# Designing a nanobody against a Chloroflexota N-acetyltransferase

Target, an N-acetyltransferase from Chloroflexota: MDSEQIEVKNNPEKNRFEVILGDQIAMVQYMIAGKNIVFTHTEVPPEFEGKGIAGKMARVALDFAKDEGYRVQALCPFIAAYVRRHPEYQTITWGY

Starting nanobody, numbered sequentially along the chain: EVQLVESGGGLVQAGGSLRLSCVASGINANLNPAAWYRQPPGNERDWVATILNDRTYYADSVKGRFTVSRDNAKNTLYLQMNSLEPEDTATYYCWDLERDIWGQGTLVTVSS

Predicted starting complex, target first:
């Protein structure tokens, strides 16, 4: 399955964006604090690596923050690095 | 109205230690979640550490050297900084994320 067919879902009851393929799950964990969304960690199973899944999760999570008007705190290294490489999200992220 | 006041900064030699405090005052002060950020001279604020409930999170550059903790009875957030390096030189700020309130900062200077 290629990354274009993979659906990233926001699970607000568990405060995470997730991709589930079979019995494996990749996720970006977050919390909401006032006007801020805080990305706390990312987990990607080794079986998902090299398929663009982590990058797609980052885009979906950051687009959600943009669309909802949240200011982003990128505490997990993956989201922080993604924002550093993608200037369009820097305007909504603390530290820029 | 809620106010955050940082203290404990100063001049320290490389390899040394400091403990920073952030005291929250005011009727709805809570410090959960709360964070430390730092602003090196001439640079933007960088994230240092966050405490949320009983979980703690750290920037890679400070992991293993810095410890964030909170004393709820005193409404105080702490940052214990060990093995300090010149690159840790910055003004350190306390942040109440829920209320979006920052302290005024405390300067830490690490000399070589």
């Amino acid at each position: 399955m290629d990354s274009e067919q993979i659906e990233v879902k926001n699970n607000p009851e568990k405060n995470r964006f997730e991709v589930i393929l079979g019995d494996q799950i990749a996720m970006v964990q977050y919390m909401i604090a006032g006007k801020n969304i805080v990305f706390t960690h990312t987990e990607v199973p080794p079986e998902f690596e090299g398929k663009g899944i982590a990058g797609k999760m980052a885009r979906v999570a950051l687009d959600f923050a943009k669309d909802e008007g949240y200011r982003v705190q990128a505490l997990c290294p993956f989201i922080a690095a993604y924002v550093r490489r993608h200037p369009e999200y820097q305007t909504i992220t603390w530290g820029y | 109205e809620v106010q955050l006041v940082e203290s404990g900064g100063g001049l320290v030699q490389a390899g040394g230690s400091l403990r920073l405090s952030c005291v929250a005052s005011g009727i709805n002060a809570n410090l959960n979640p709360a964070a430390w950020y730092r602003q090196p001279p001439g640079n933007e604020r960088d994230w240092v550490a966050t405490i949320l409930n009983d979980r703690t999170y750290y920037a890679d550059s400070v992991k293993g050297r810095f410890t964030v903790s909170r004393d709820n009875a005193k409404n105080t957030l702490y940052l214990q900084m060990n093995s300090l390096e010149p690159e840790d030189t910055a003004t350190y700020y306390c942040w109440d994320l829920e209320r979006d309130i920052w302290g005024q900062g405390t300067l830490v200077t690490v000399s070589s």

All structures and binding outcomes described here were predicted by computer, and none was measured.

Variant 1 made the mutation P33M in CDR1, where the starting proline rested against the target's M31 and A33. It came out ahead of the starting design in the prediction and became the baseline. The methionine kept only the A33 contact, but the nanobody's L52 now reached target V38 and its L97 reached target A33. A flexible nonpolar side chain may have let the neighboring loops settle more closely onto these strand residues.

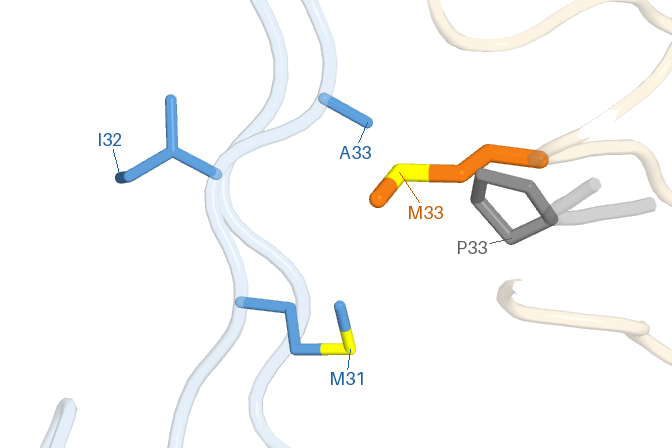
P33M near target M31, I32 and A33, with the old side chain in gray, the new one in orange and the target's residues in blue. Each close-up shows one of several predicted models, with close polar atoms joined by dashes; the text counts only contacts that most of the models share.

Variant 2 tried Y57S in CDR2, replacing a tyrosine that lay against target T40 and L75. The prediction put it far behind the baseline, and no reliable binding pose emerged. Serine is probably too small and polar to cover the surface that the ring had covered.

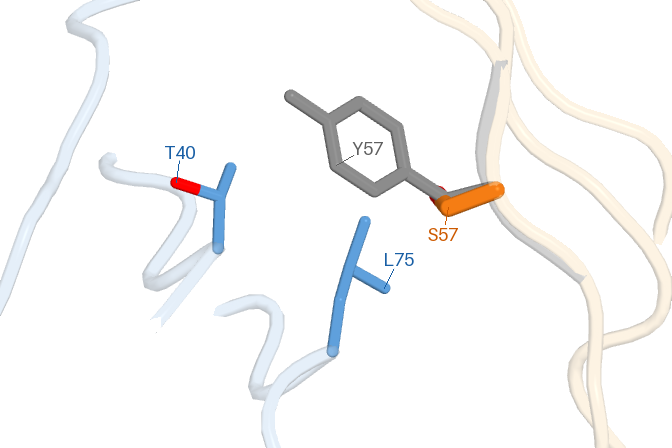
Y57S overlaid on the baseline's pose, beside target T40 and L75.

Variant 3 carried L97F in CDR3. The leucine touched target A33 and made a backbone hydrogen bond to target N36. This one came out about level in the prediction, so the baseline stayed. The phenylalanine spread across target A33, V38 and Q73, but the backbone bond disappeared, as did a hydrogen bond from the nanobody's Y37 to target Q73. The gains and losses seem to have cancelled.

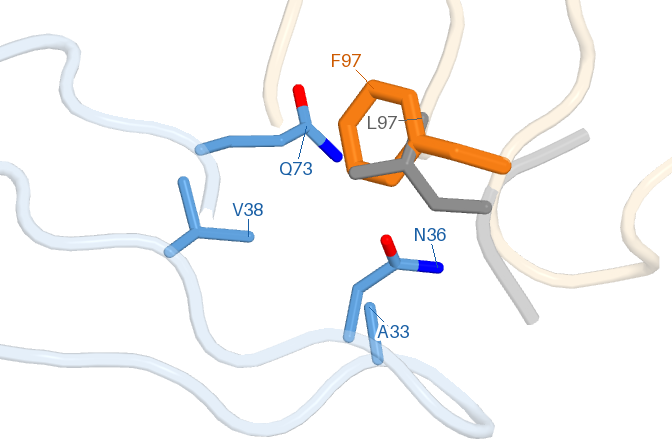
L97F among target A33, N36, V38 and Q73.

Variant 4 combined L52V and N53D in CDR2 with E98R in CDR3. L52 had packed against target M31 and V38, N53 had grazed target M31, and E98 had touched target A33. The combination landed far behind in the prediction, without a dependable pose. Shortening the leucine may have loosened a nonpolar contact, though the two changes in charge could also be responsible.

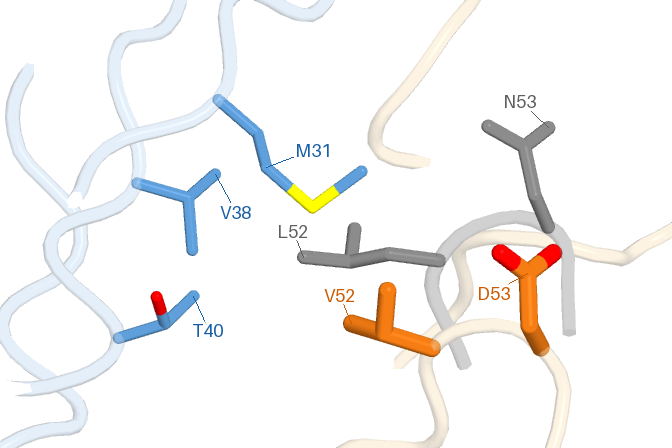
L52V and N53D near target M31, V38 and T40.

Variant 5 paired A35S in CDR1 with D100W in CDR3. Both original residues made only glancing contact, A35 with target Q73 and D100 with target N36 and W94. It finished far behind the baseline, and the model could not place it with confidence. Such light contacts do little to explain the drop, although a bulky tryptophan may have been hard to accommodate.

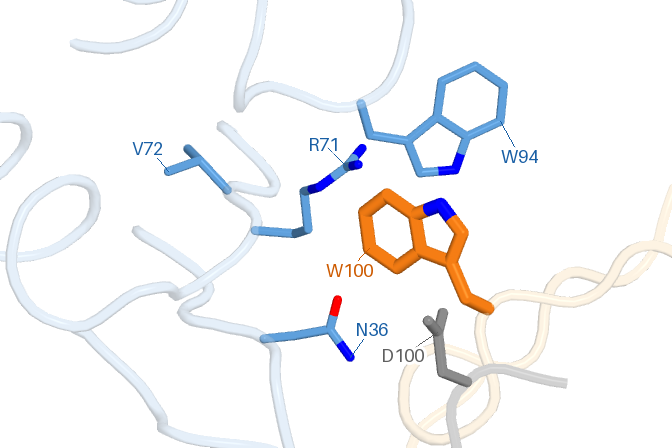
D100W near target N36, R71, V72 and W94.

Variant 6 brought together M33L, Y57H and L97P, one in each CDR. M33 had rested on target A33 and Y57 on target T40 and L75, while L97 touched target A33 and bonded through its backbone to target N36. The predicted result was far behind, with no trustworthy pose. Proline restricts the backbone and has no amide hydrogen to donate, and histidine is smaller and more polar than tyrosine. Either could have hurt, but the mutations were not tested separately.

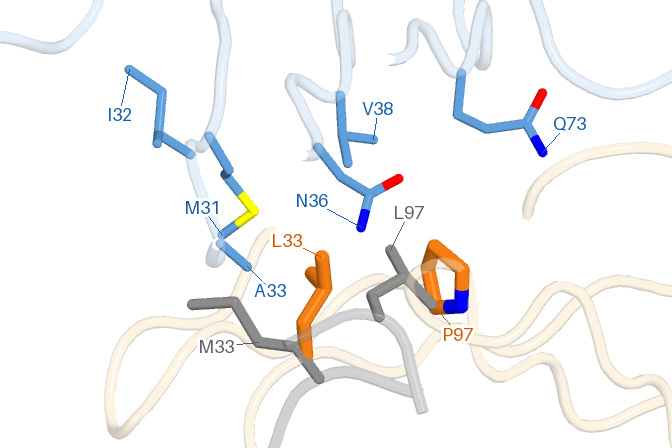
L97P and M33L beside target M31, A33, N36, V38 and Q73.

Variant 7 introduced T50N and D100L. T50, in CDR2, sat against target L75, and D100 only brushed target N36 and W94. The pair fell far behind in the prediction and gave no convincing complex. Asparagine lacks threonine's methyl group and may be a poor neighbor for the target's leucine, though losing the aspartate could have mattered too.

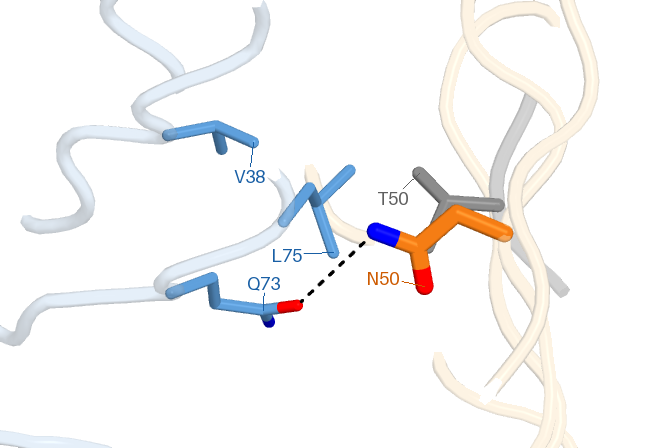
T50N near target V38, Q73 and L75.

Variant 8 made Y57G and L97R, replacing the ring over target T40 and L75 and the leucine next to target A33 and N36. It came out far behind in the prediction, and its pose was uncertain. Glycine removes the side chain altogether, while arginine brings a charge to a partly nonpolar patch. The result of Y57S suggests that losing the ring could have been enough by itself.

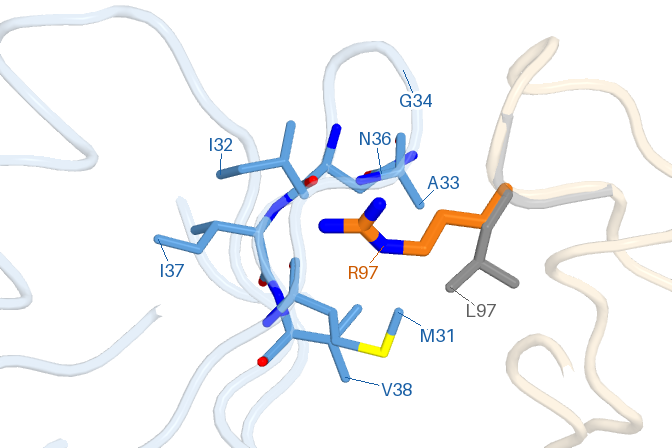
L97R overlaid on the baseline's pose, along the target stretch from M31 to V38.

Variant 9 combined Y57F, W95L and L97F. Y57 had covered target T40 and L75, W95 in CDR3 had leaned on target N36 and W94, and L97 had met target A33 and N36. The prediction placed it far ahead, and all three mutations entered the baseline. F57 added target M31 to the tyrosine's contacts, and L95 kept target W94. F97 held the backbone bond to target N36 while packing against N36, Q73 and W94. In the framework, Y37 traded its bond to target Q73 for contact with target G95, and E44 formed a salt bridge with target R84. Since L97F alone had made little difference, shrinking residue 95 may have made room for the ring at 97, though Y57F may share the credit.

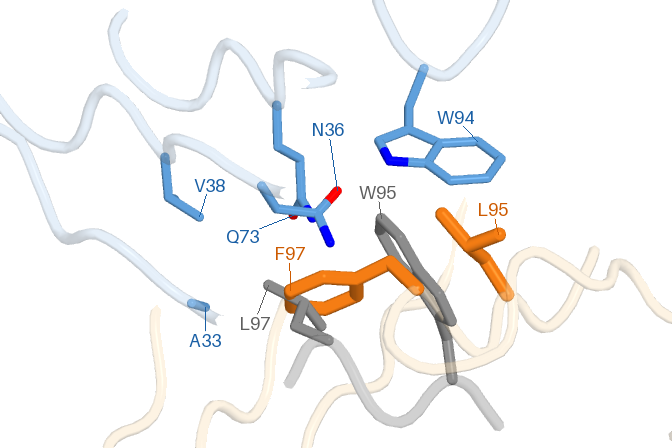
L97F and W95L among target A33, N36, V38, Q73 and W94.

Variant 10 carried M33R, A34V and F57Y. M33 touched target A33, A34 in CDR1 had no steady partner, and F57 lay across target M31, T40 and L75. It came out behind the new baseline in the prediction. The arginine stayed on target A33 and hydrogen-bonded to its backbone, and V34 remained out of contact. However, the tyrosine lost target M31, and the nanobody's L52 lost target A33. The new bond apparently did not make up for the reduced nonpolar packing.

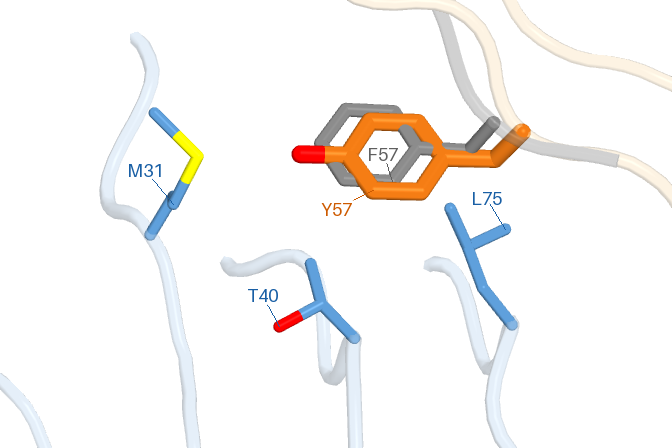
F57Y beside target M31, T40 and L75.

Variant 11 changed CDR2 with T50S, L52V and F57M. In this baseline T50 hydrogen-bonded to target Q73, L52 touched target M31 and A33, and F57 covered target M31, T40 and L75. The variant trailed far behind in the prediction, with no credible pose. Each mutation trimmed a side chain, so together they may have left too little bulk against the target's strands.

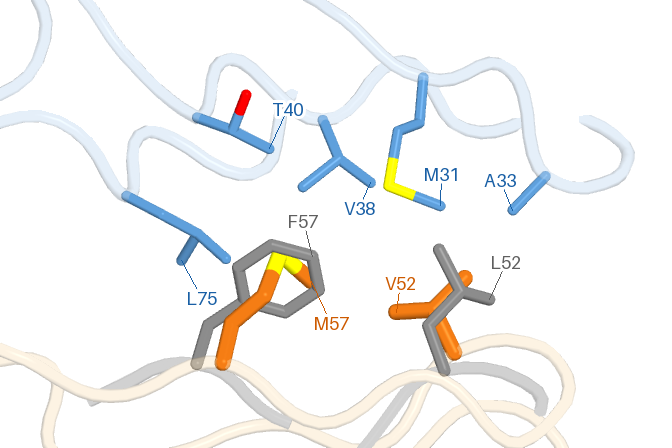
F57M and L52V near target M31, A33, V38, T40 and L75.

Variant 12 tried M33L, L52V and R55Y. M33 sat on target A33, L52 on target M31 and A33, and R55 in CDR2 on target M31. The prediction left it behind the baseline. L33 and Y55 kept their predecessors' partners, but V52 reached only M31, and a salt bridge from the nanobody's D46 to target R84 was lost. Valine's shorter reach is a plausible cause, though it was not isolated.

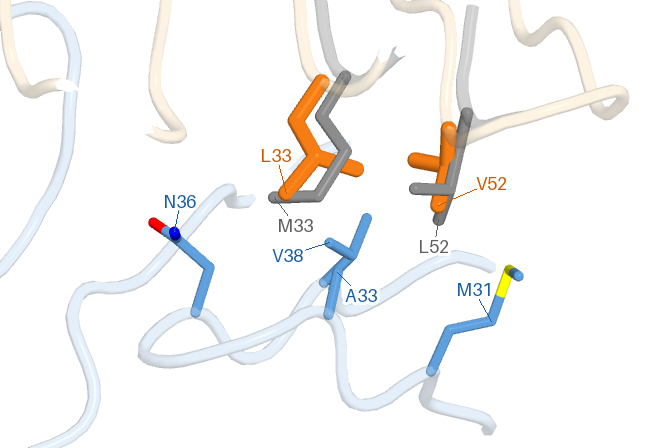
L52V and M33L beside target M31, A33, N36 and V38.

Variant 13 made the single mutation M33S, at the methionine resting on target A33. It dropped far behind in the prediction. The serine hardly reached A33, and the nanobody's E44 no longer packed against target R84. This position seems to need enough nonpolar length to meet the target's small alanine.

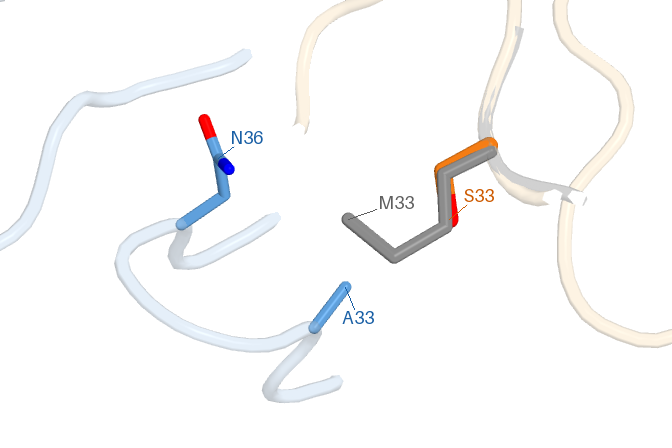
M33S near target A33 and N36.

Variant 14 tested F97T. The phenylalanine packed against target N36, Q73 and W94 and made the backbone bond to N36. The outcome was far behind the baseline in the prediction. Threonine preserved that bond and the W94 contact, but lost the packing on N36 and Q73. The ring's broad surface therefore appeared to matter, beyond anything the backbone supplied.

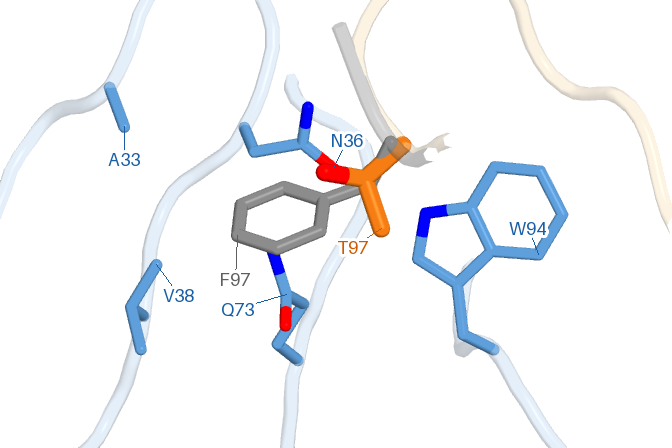
F97T among target A33, N36, V38, Q73 and W94.

Variant 15 paired T50V with F97L, altering the threonine bonded to target Q73 and the ring set among target N36, Q73 and W94. It came out far behind in the prediction. Valine, which has no hydroxyl, gave up the bond and touched target L75. Leucine kept the backbone bond but packed only on Q73. Framework residue Y37 shifted from target G95 back to Q73, and D46 lost its salt bridge to target R84. Either mutation may have undone the arrangement reached in variant 9.

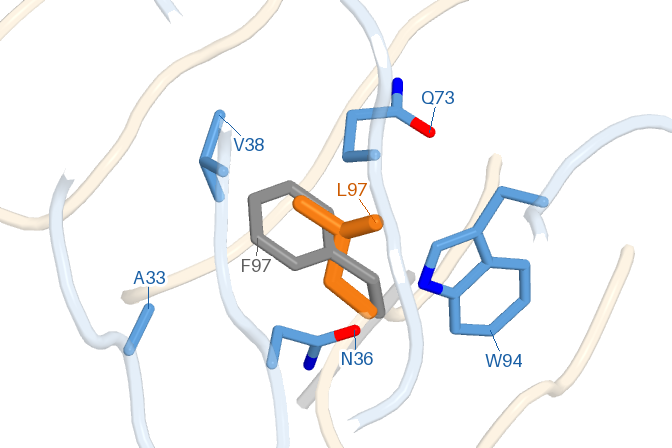
F97L beside target A33, N36, V38, Q73 and W94.

Variant 16 carried L95Y, at the leucine lying against target W94. The prediction ranked it far behind. Tyrosine still touched W94, but the nanobody's Y37 lost target G95 and its E44 lost the salt bridge to target R84. Both contacts had appeared when leucine replaced tryptophan in variant 9, which suggests that a large ring here keeps the framework from settling in beside F97.

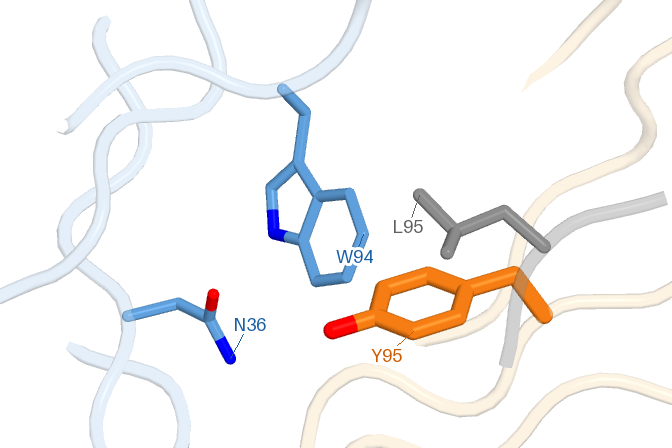
L95Y near target N36 and W94.

Variant 17 made A34V and E98Q, at two positions with no steady target contact in the baseline. It came out ahead in the prediction, and both mutations were carried forward. Neither new residue made steady contact either, and the nanobody's R55 let go of target M31, so the contacts do not explain the gain. Better internal packing or the removal of a negative charge might have helped.

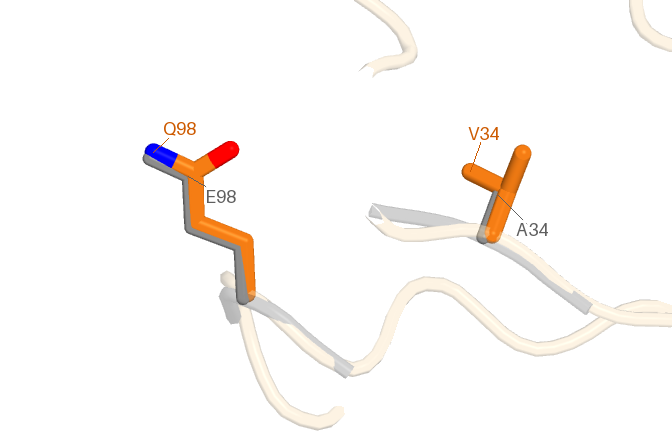
E98Q and A34V, with no target residue close enough to be drawn.

Variant 18 combined L52S and L95D. L52 now spanned target M31, A33 and V38, and L95 rested on target W94. The pair ended far behind in the prediction, and no reliable pose was found. Replacing leucines with small polar or charged side chains probably weakened nonpolar packing, though the share of each is unknown.

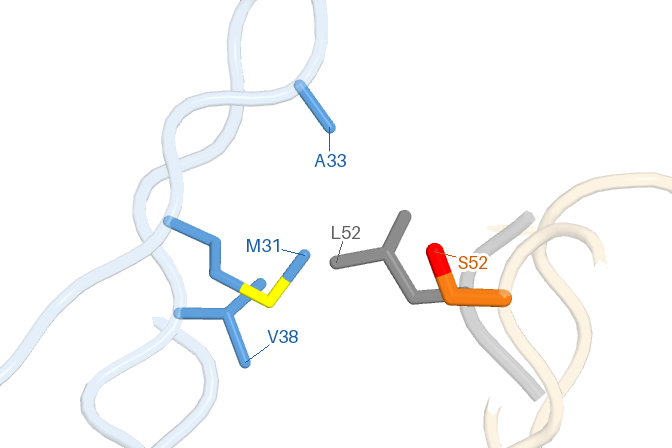
L52S overlaid on the baseline's pose, beside target M31, A33 and V38.

The best design overall was variant 17, which carried P33M, A34V, Y57F, W95L, L97F and E98Q. It came out far ahead of the starting nanobody in the prediction, with a confidently modelled interface.

Final nanobody: EVQLVESGGGLVQAGGSLRLSCVASGINANLNMVAWYRQPPGNERDWVATILNDRTFYADSVKGRFTVSRDNAKNTLYLQMNSLEPEDTATYYCLDFQRDIWGQGTLVTVSS

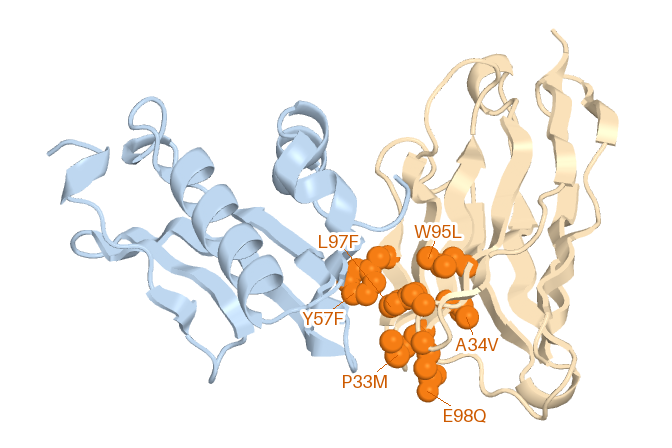
The final complex, with the target in pale blue, the nanobody in pale orange and the side chains that differ from the start as orange spheres.

On this target, the predictions favored nonpolar coverage of the strand residues M31, A33, V38 and T40 and the loop residue L75. The nanobody supplied it with a long methionine at 33, a leucine at 52 and an aromatic ring at 57, which was phenylalanine in the best design. Its framework W47 added packing on target L75, and T50 both touched L75 and hydrogen-bonded to target Q73.

Around target N36, Q73 and W94, the predictions favored phenylalanine at nanobody position 97, with its backbone bond to N36, alongside a medium-sized leucine at 95. The nanobody's Y37 and W102 packed against target W94 and G95. Its acidic residues met the target's positive charges, D46 pairing with R84 and D100 with K35.

The clearest things to avoid, each far behind in the prediction as a single mutation, were serine at nanobody position 33 or 57, threonine at 97 and tyrosine at 95. Shortening L52 or replacing T50 or D100 also went with poorer predictions, but only in combinations, so the case for keeping those residues is less certain.